# Nanobody mutations at a strand-and-loop surface of a sensory rhodopsin transducer

The surface that the nanobody covers on this bacterial sensory rhodopsin transducer consists of strands and their adjoining loops, with a mix of charged, polar and nonpolar side chains. All structures and binding outcomes described here come from computation, not experiment.

Target sequence: MNQEIGRTLWVFPGGNIPSTSTGPEPEYTSRDELCILNVCETDASLEMTIYHSDGDPVGPYPVQVAAQRVRHVRVNDLIDPQAVFLGEPYGVVIRSDVPVFVQVTRLDTRRGGLSGMTTMGFAPD

Starting nanobody (VHH): QLQLVESGGGLVQAGGSMRLSCAASRNVADDSMGWHRQAPGKQRELVAKIWLETTYYADSVKGRFTISRDNTKNTVYLQMNSLKVEDTAVYYCAALKPGGRDWYWGQGTQVTVSS

This is the structural model for those sequences.
């Protein structure tokens, strides 16, 4: 019996790219990253939509992840169709044509500190 | 059962254009649809893929090939312009159902680019 692994829909409502950075760039640049694992033997195409506190959702932001690979995508680097504002709350909805796993990681170097957090995205059944 | 039928292949001179079609036996608007090619002695490679509003192109064809679809006809197209001898291959249409892991492959159509 083959078990399905991964999901094609992921949600992360707690986006917030820290507004400033300290330390050497790019290593210490404050950031939100989407960490996407594709265990399938087929390349994954993903579409991401960013939801804002005030304003219409923006997207899709296309992302590709090769078969049997991981890719880390900095949310800071999403600029087409529109850049994601620093220091503003956002949510992200991610659709994928093949099943994937999505983890979100934040690095925060404000005020000369170094802190990180990570969580899995929520994948509705 | 999904069936994919490619058409439009053949012989073309370098610099020319050709359009491939892939007719699906049922609605594929939500499927990921792709064109792959396999040249003699080489591994099959993804050439172009369309899913929802997103398209992808291999670097070797970017700017020369365009994937599109007509969902009212359940048909996917590959427009190939500025063809090169290196584009010679068997071209396969492929489909992936939403949430699926198994590609459905067409039979393939030969494209031969002569200099």
């Amino acid at each position: 019996m083959n078990q399905e692994i991964g999901r094609t829909l992921w949600v992360f409502p707690g986006g917030n790219i820290p507004s400033t950075s300290t330390g050497p760039e790019p290593e210490y640049t404050s950031r939100d990253e989407l960490c996407i694992l594709n265990v399938c033997e087929t390349d994954a195409s993903l579409e991401m939509t960013i939801y804002h506190s005030d304003g219409d959702p923006v997207g899709p932001y296309p992302v590709q992840v090769a078969a049997q690979r991981v890719r880390h995508v900095r949310v800071n680097d999403l600029i087409d169709p529109q850049a994601v504002f620093l220091g503003e709350p956002y949510g992200v909805v991610i659709r994928s044509d093949v099943p994937v796993f999505v983890q979100v990681t934040r690095l925060d170097t404000r005020r000369g500190g170094l802190s990180g957090m990570t969580t899995m995205g929520f994948a509705p059944d | 059962q999904l069936q994919l039928v490619e058409s439009g292949g053949g012989l073309v001179q370098a610099g020319g254009s050709m359009r491939l079609s892939c007719a699906a036996s049922r609605n594929v608007a939500d499927d990921s649809m792709g064109w792959h090619r396999q040249a003699p002695g080489k591994q099959r490679e993804l050439v172009a893929k369309i899913w929802l509003e997103t398209t992808y192109y291999a670097d070797s064809v970017k700017g020369r090939f365009t994937i599109s679809r007509d969902n009212t006809k359940n048909t996917v197209y590959l427009q190939m312009n500025s063809l090169k001898v290196e584009d010679t291959a068997v071209y396969y249409c492929a489909a992936l159902k939403p949430g699926g892991r198994d590609w459905y492959w067409g039979q393939g159509t030969q494209v031969t680019v002569s200099s």

Residues are numbered sequentially along each chain, without an antibody scheme. Each mutant is made from, and compared with, the working design, the highest-ranked binder up to that point.

## K49N + W51H + T54H

In the binder's CDR2 loop, Lys49 becomes asparagine, while Trp51 and Thr54 become histidines. The starting nanobody has no reliable placement on the target, so their contacts are unknown. Predicted binding is weaker. The mutant cannot be placed reliably either, leaving no structural explanation.

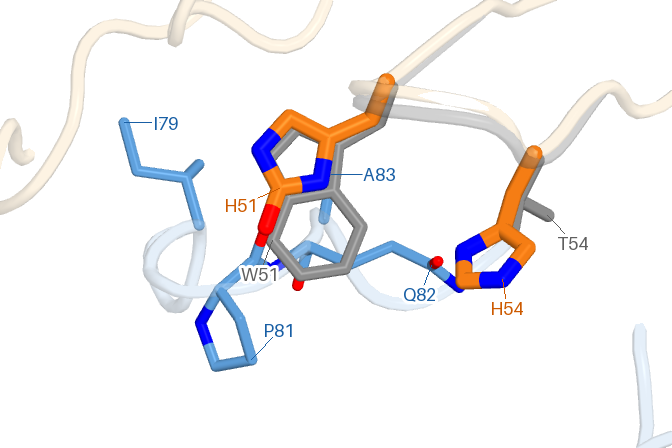
W51H and T54H (old side chains gray, new orange) near target Ile79, Pro81 and Gln82 (blue), with the old binder laid onto the new pose. Throughout, dashed lines are the polar contacts of just the one model drawn; the discussion ignores those that don't recur across predictions.

## T54R

Binder Thr54, with no known partners, is changed on its own to a long, positively charged arginine. The mutant ranks lower. Its binding mode is too uncertain to suggest why.

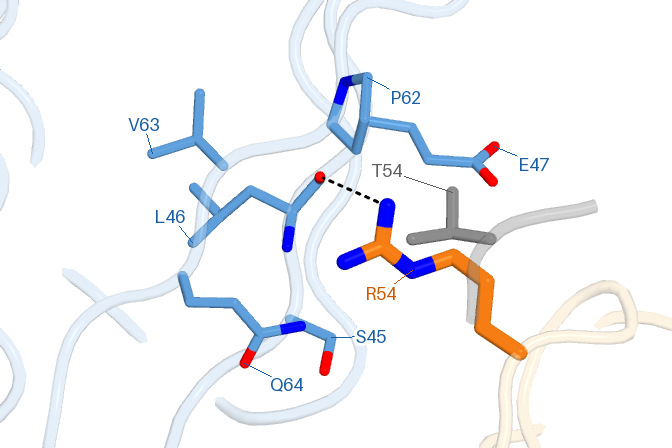
T54R with target Glu47, Pro62 and Gln64.

## L96G

Glycine removes the side chain of binder Leu96 in CDR3, whose contacts are likewise unknown. Computed binding goes down. Glycine can loosen a loop, but there is no dependable complex against which to check that idea.

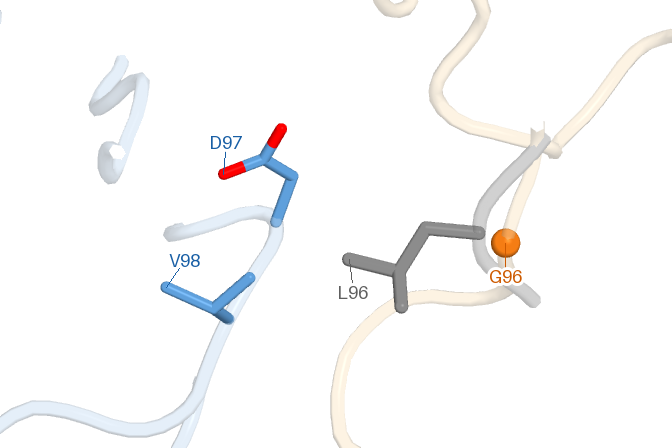
L96G with target Asp97 and Val98.

## W51F

Binder Trp51, still without assigned contacts, becomes the smaller aromatic phenylalanine. Predicted binding is stronger, and this mutant becomes the working design. The nanobody now adopts a defined pose, with Phe51 against target Ser45, Arg95, Ser96 and Asp97. A single ring probably fits this patch more easily than the bulkier indole.

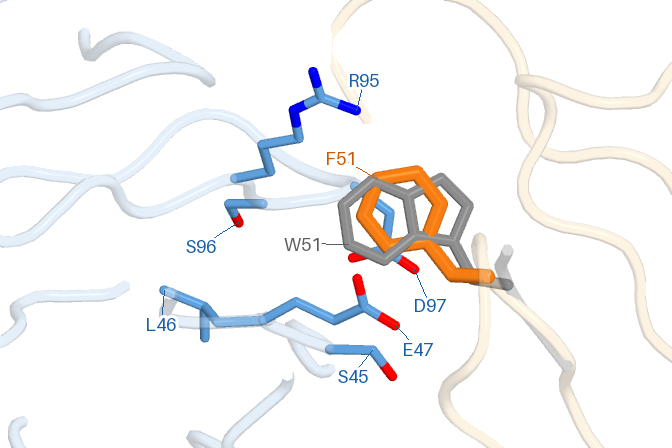
W51F with target Ser45, Arg95, Ser96 and Asp97.

## E53S

Serine replaces binder Glu53 in CDR2, which rests on target Pro60 and makes a backbone hydrogen bond to target Glu47, bringing two negative charges close. Computed binding is essentially unchanged, so Glu53 stays. Ser53 keeps the backbone bond and trades the repulsion for another hydrogen bond to Glu47, a gain perhaps offset by losing Pro60.

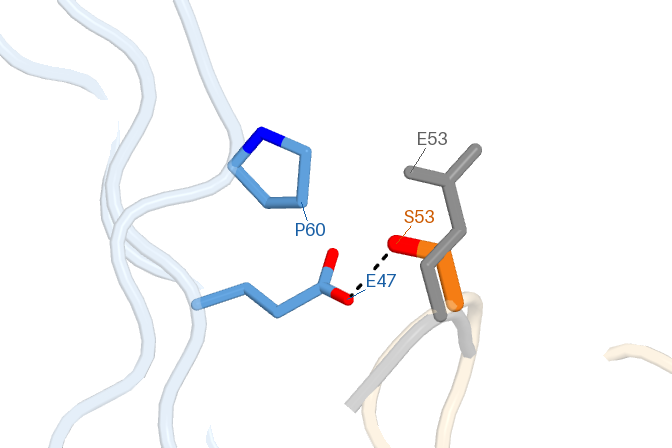
E53S with target Glu47 and Pro60.

## S32N + L52V + T54N

Binder Ser32 in CDR1 and Thr54, hydrogen bonded to target Asp97 and Glu47 respectively, both become asparagine. Valine replaces binder Leu52, which lies against target Glu47 and Arg95. The mutant ranks far lower and has no dependable pose. Disturbed contacts at both acidic residues could be responsible, though no mutation is isolated.

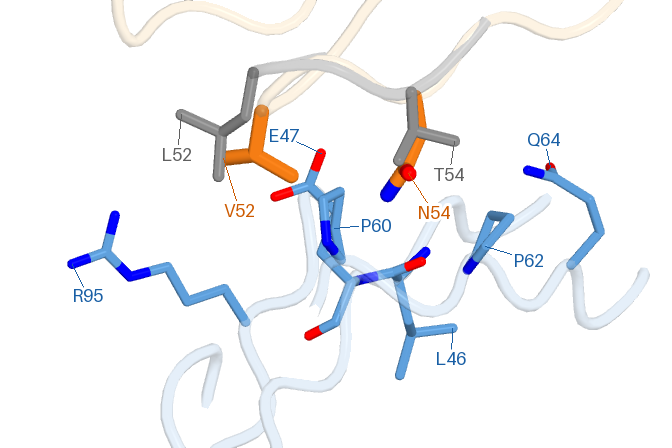
T54N and L52V, laid onto the earlier pose, with target Glu47, Pro62 and Arg95.

## Y56V + K97E

Binder Tyr56 in CDR2, which leans on target Gln64, becomes valine. Binder Lys97 in CDR3, which lacks a steady partner, becomes glutamate. Computed binding goes up sharply, and both mutations are carried forward.

Val56 only grazes target Ser45 and Gln64, and Glu97 makes no lasting contact. Elsewhere, binder Leu96 gains target Val98, while binder Arg101 meets target Cys40 and forms a backbone hydrogen bond to target Thr42. Binder Lys49 and Phe51 let go of Ser45, and the repulsion between binder Glu53 and target Glu47 disappears. The benefit may come from this resettling, but it cannot be assigned to either mutation alone.

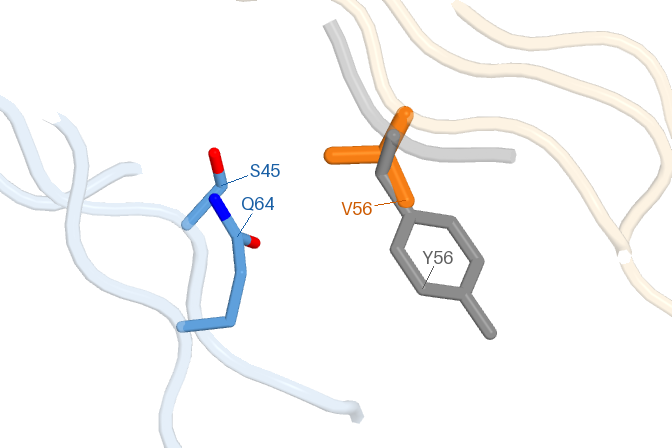
Y56V with target Ser45 and Gln64.

## E53D + G100N

Binder Glu53, touching target Glu47 and Pro60, is shortened to aspartate. Asparagine replaces binder Gly100 in CDR3, which brushes target Asp97, Val98 and Pro99. The ranking hardly moves, and neither mutation is kept. Asp53 retains the backbone bond but loses Pro60 and brings its charge near Glu47, apparently at little net cost. Asn100 remains marginal.

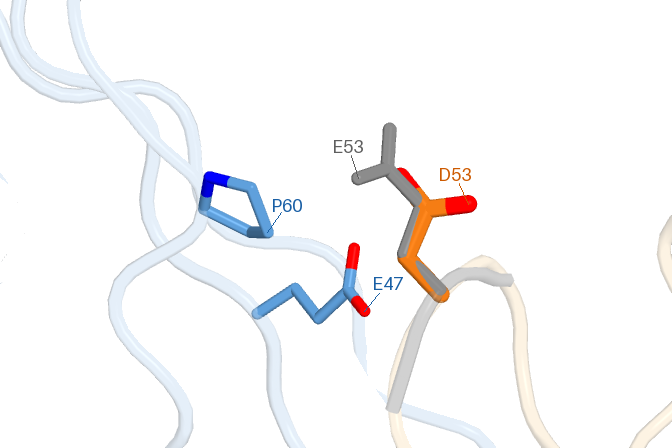
E53D with target Glu47 and Pro60.

## L52P + L96V + R101L

Proline replaces binder Leu52, which contacts target Glu47 and Arg95. In CDR3, Leu96 (against target Asp97 and Val98) becomes valine, and Arg101 (against target Cys40, Thr42 and Pro99) becomes leucine. Predicted binding is much weaker, with no trustworthy placement. Proline may distort CDR2, although the CDR3 mutations could also contribute.

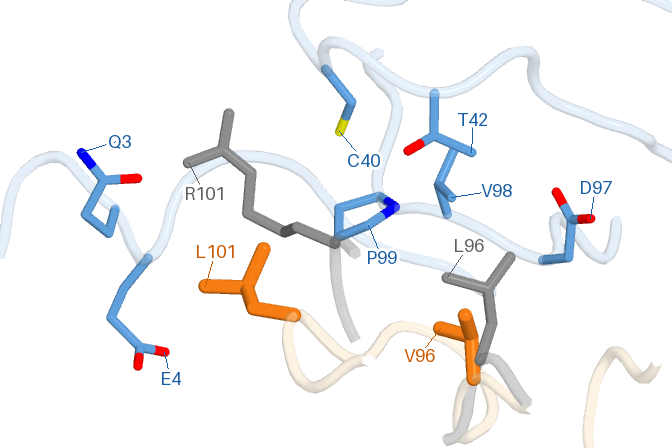
R101L and L96V, laid onto the earlier pose, with target Cys40, Thr42, Val98 and Pro99.

## F51Y

Tyrosine adds a hydroxyl to binder Phe51, whose ring sits on target Arg95, Ser96 and Asp97. Computed binding goes down steeply.

Tyr51 hydrogen bonds to the Ser96 backbone and touches target Ser45, but leaves Arg95. Binder Lys49 regains its bond to Ser45, while CDR3 loses packing against target Val98 and Cys40. Accommodating the hydroxyl seems to shift the ring at a cost that the new hydrogen bonds do not repay.

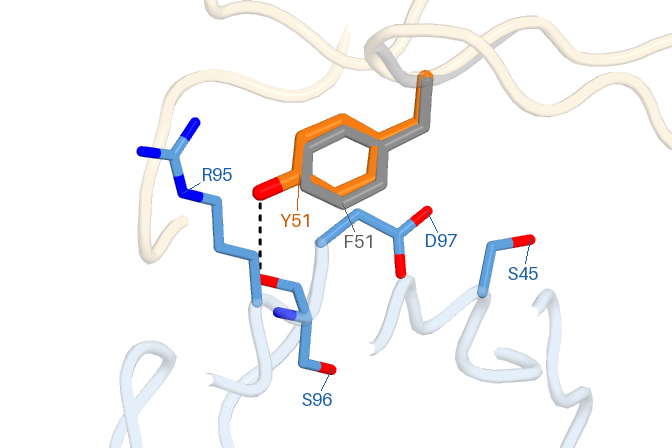
F51Y with target Ser45, Arg95, Ser96 and Asp97.

## S32T

Binder Ser32, which nestles against target Asp97 and hydrogen bonds to it, gains a methyl group as threonine. This mutant ranks far lower. Thr32 keeps the bond but loses the close packing. CDR3 releases target Val98 and Cys40, and its backbone bond to target Thr42 passes from Arg101 to Gly100. There may be too little room here for a branched side chain.

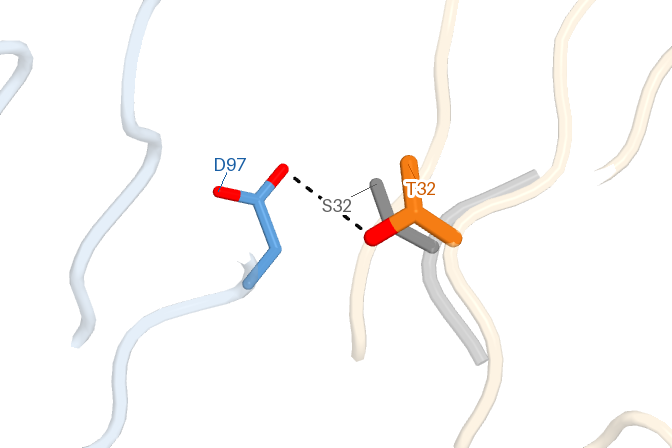
S32T with target Asp97.

## E53S + T55P + P98N

Binder Glu53, in contact with target Glu47 and Pro60, becomes serine. Binder Thr55 in CDR2 and Pro98 in CDR3, neither with a steady partner, become proline and asparagine. Predicted binding is stronger, and all three enter the working design.

Ser53 adds a side-chain hydrogen bond to Glu47, while Pro55 and Asn98 make no lasting contacts. Since E53S alone was neutral in an earlier background, the gain may depend on loop shape or on the combination. CDR3 loses its contacts with target Val98, Cys40 and Thr42, so similar losses are unlikely to explain the F51Y and S32T results by themselves.

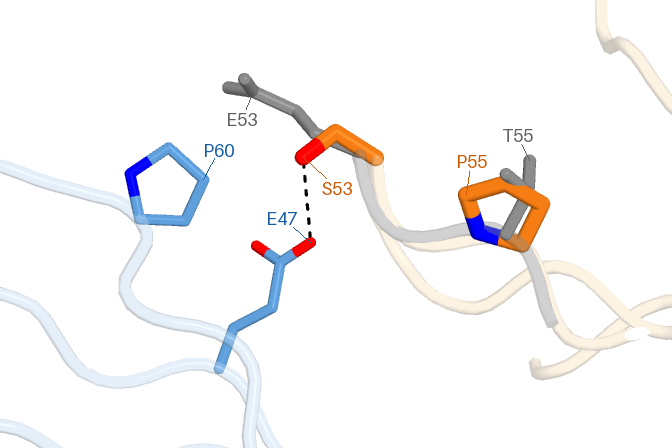
E53S and T55P with target Glu47 and Pro60.

## S53E + V56Y

Two binder residues revert to their starting identities: Ser53, hydrogen bonded to target Glu47, and Val56, lightly touching target Ser45 and Gln64. Computed binding goes down.

Glu53 regains target Pro60 but gives up the side-chain bond to Glu47. Tyr56 leans on Gln64 and hydrogen bonds to target Asp43, and binder Phe51 recovers Ser45. The lost serine bond or the tyrosine's bulk may outweigh these additions.

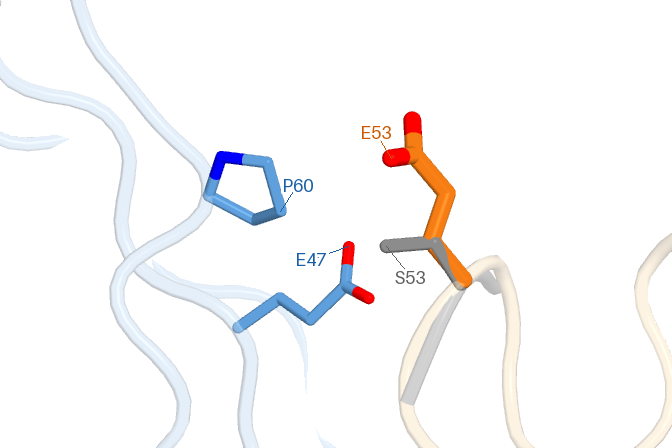
S53E with target Glu47 and Pro60.

## K49N

Asparagine replaces binder Lys49, which forms a salt bridge with target Asp97 and a hydrogen bond to the backbone of target Asp43. The mutant ranks lower. Asn49 scarcely reaches Asp97 and makes neither interaction, suggesting that lysine's length and positive charge suit this acidic site.

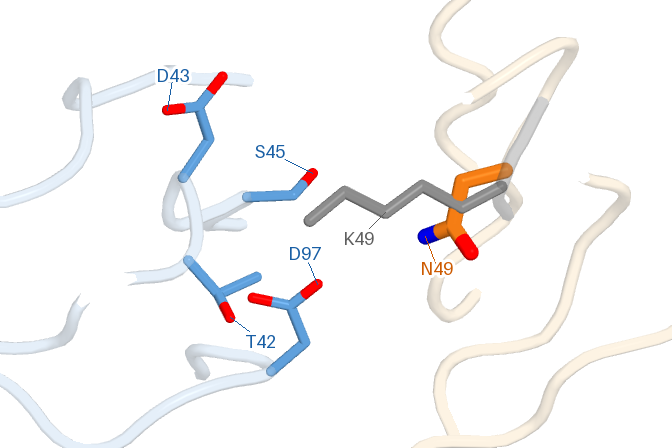
K49N with target Asp43 and Asp97.

## K49D + L52D + S53H

Aspartates replace binder Lys49, the partner of target Asp43 and Asp97, and binder Leu52, which lies on target Glu47 and Arg95. Binder Ser53, bonded to Glu47, becomes histidine. Predicted binding is far weaker, and no clear pose remains. New negative charges facing Asp97 and Glu47 are a plausible cause, though the histidine may also matter.

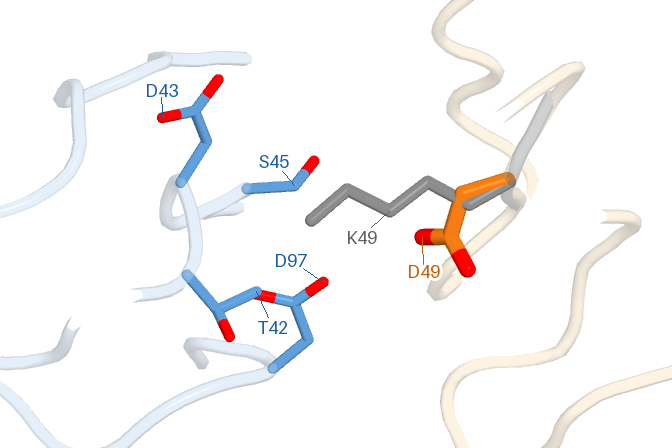
K49D, laid onto the earlier pose, with target Asp43 and Asp97.

## R101E

Glutamate reverses the charge of binder Arg101, which now rests on target Pro99. Computed binding holds about level, and arginine is retained. Glu101 keeps Pro99 and adds packing against target Cys40 and a backbone bond to target Thr42. Neither the charge nor these extra contacts appear decisive.

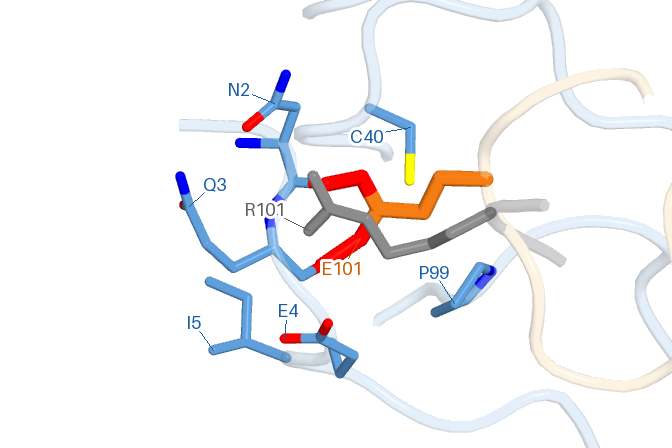
R101E with target Glu4, Cys40 and Pro99.

## S32R

Binder Ser32, the small hydrogen-bond partner of target Asp97, becomes arginine. Predicted binding is weaker. Arg32 still lies against Asp97 and forms a salt bridge in place of the serine's bond. With binder Lys49 already pairing with that carboxylate, another bulky cation may add more crowding than attraction.

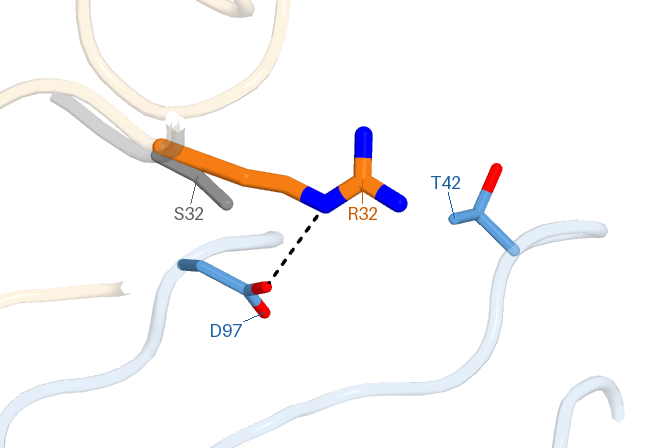
S32R with target Thr42 and Asp97.

## K49G + G99D

Binder Lys49, which engages target Asp43 and Asp97, is cut back to glycine. Binder Gly99 in CDR3, skimming target Thr8 and Pro99, becomes aspartate. The mutant ranks far lower and cannot be placed with confidence. Losing the lysine probably contributes, in line with K49N, but the aspartate's share is unknown.

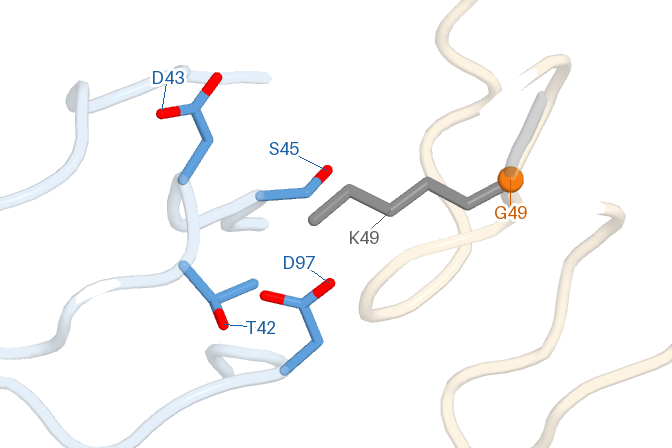
K49G, laid onto the earlier pose, with target Asp43 and Asp97.

## F51V + S53G + V56I

Valine replaces binder Phe51, which covers target Arg95 to Asp97, and glycine replaces binder Ser53, bonded to target Glu47. Binder Val56, just reaching target Ser45 and Gln64, becomes isoleucine. Computed binding goes down markedly, and the pose becomes uncertain. Removing both the ring and the hydroxyl may undo the grip of CDR2, although the individual effects are not separable.

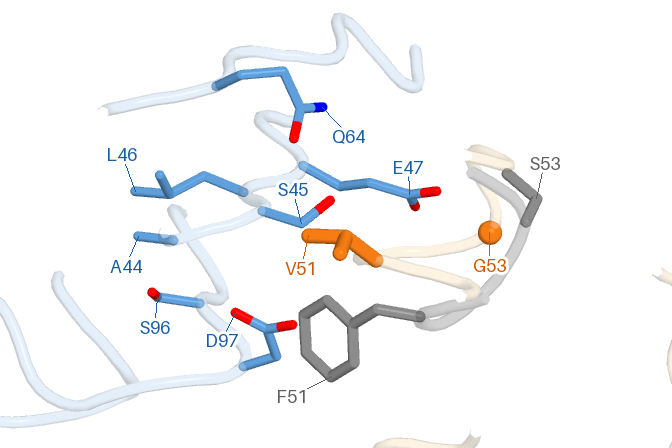
F51V and S53G, laid onto the earlier pose, with target Ser45, Glu47, Ser96 and Asp97.

## The final design and what the target favors

The best design overall carries W51F + E53S + T55P + Y56V + K97E + P98N. It ranks far higher than the start, and its interface is predicted with moderate confidence.

Final sequence: QLQLVESGGGLVQAGGSMRLSCAASRNVADDSMGWHRQAPGKQRELVAKIFLSTPVYADSVKGRFTISRDNTKNTVYLQMNSLKVEDTAVYYCAALENGGRDWYWGQGTQVTVSS

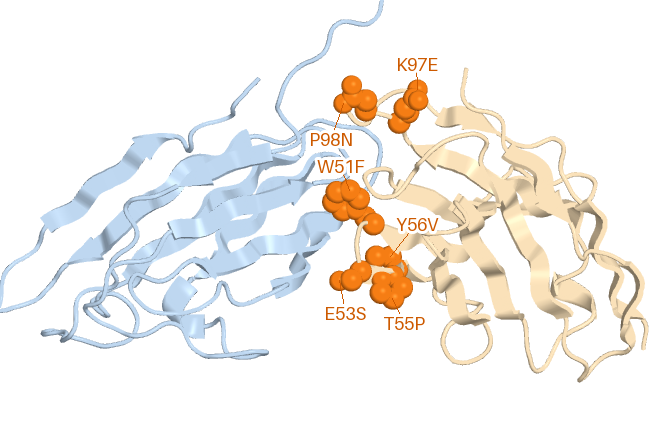
The whole final complex, with the target pale blue, the binder pale orange and side chains that differ from the start as orange spheres.

The predictions favor a binder that engages two target carboxylates, Asp97 and Glu47, mainly through CDR2. Asp97 is best served by a long, positive Lys49 and a small Ser32. Glu47 takes backbone and hydroxyl hydrogen bonds from binder Ser53 and Thr54, with Leu52 packed alongside, although the evidence for these three comes mostly from combined mutations. The plain aromatic ring of binder Phe51 covers target Arg95 to Asp97 and is preferred to tryptophan or tyrosine. Binder Asp30 adds a modelled salt bridge to Arg95 that no mutant tests.

Away from this core, the predictions favor keeping binder Val56 with Glu97, and Pro55 and Asn98 with Ser53, while position 101 accepts either charge. They disfavor enlarging Ser32, shortening Lys49, altering the Phe51 ring and, less certainly, placing acids at binder positions 49 and 52. At positions 32 and 51, fit appears to count for more in predicted binding than a new salt bridge or hydrogen bond.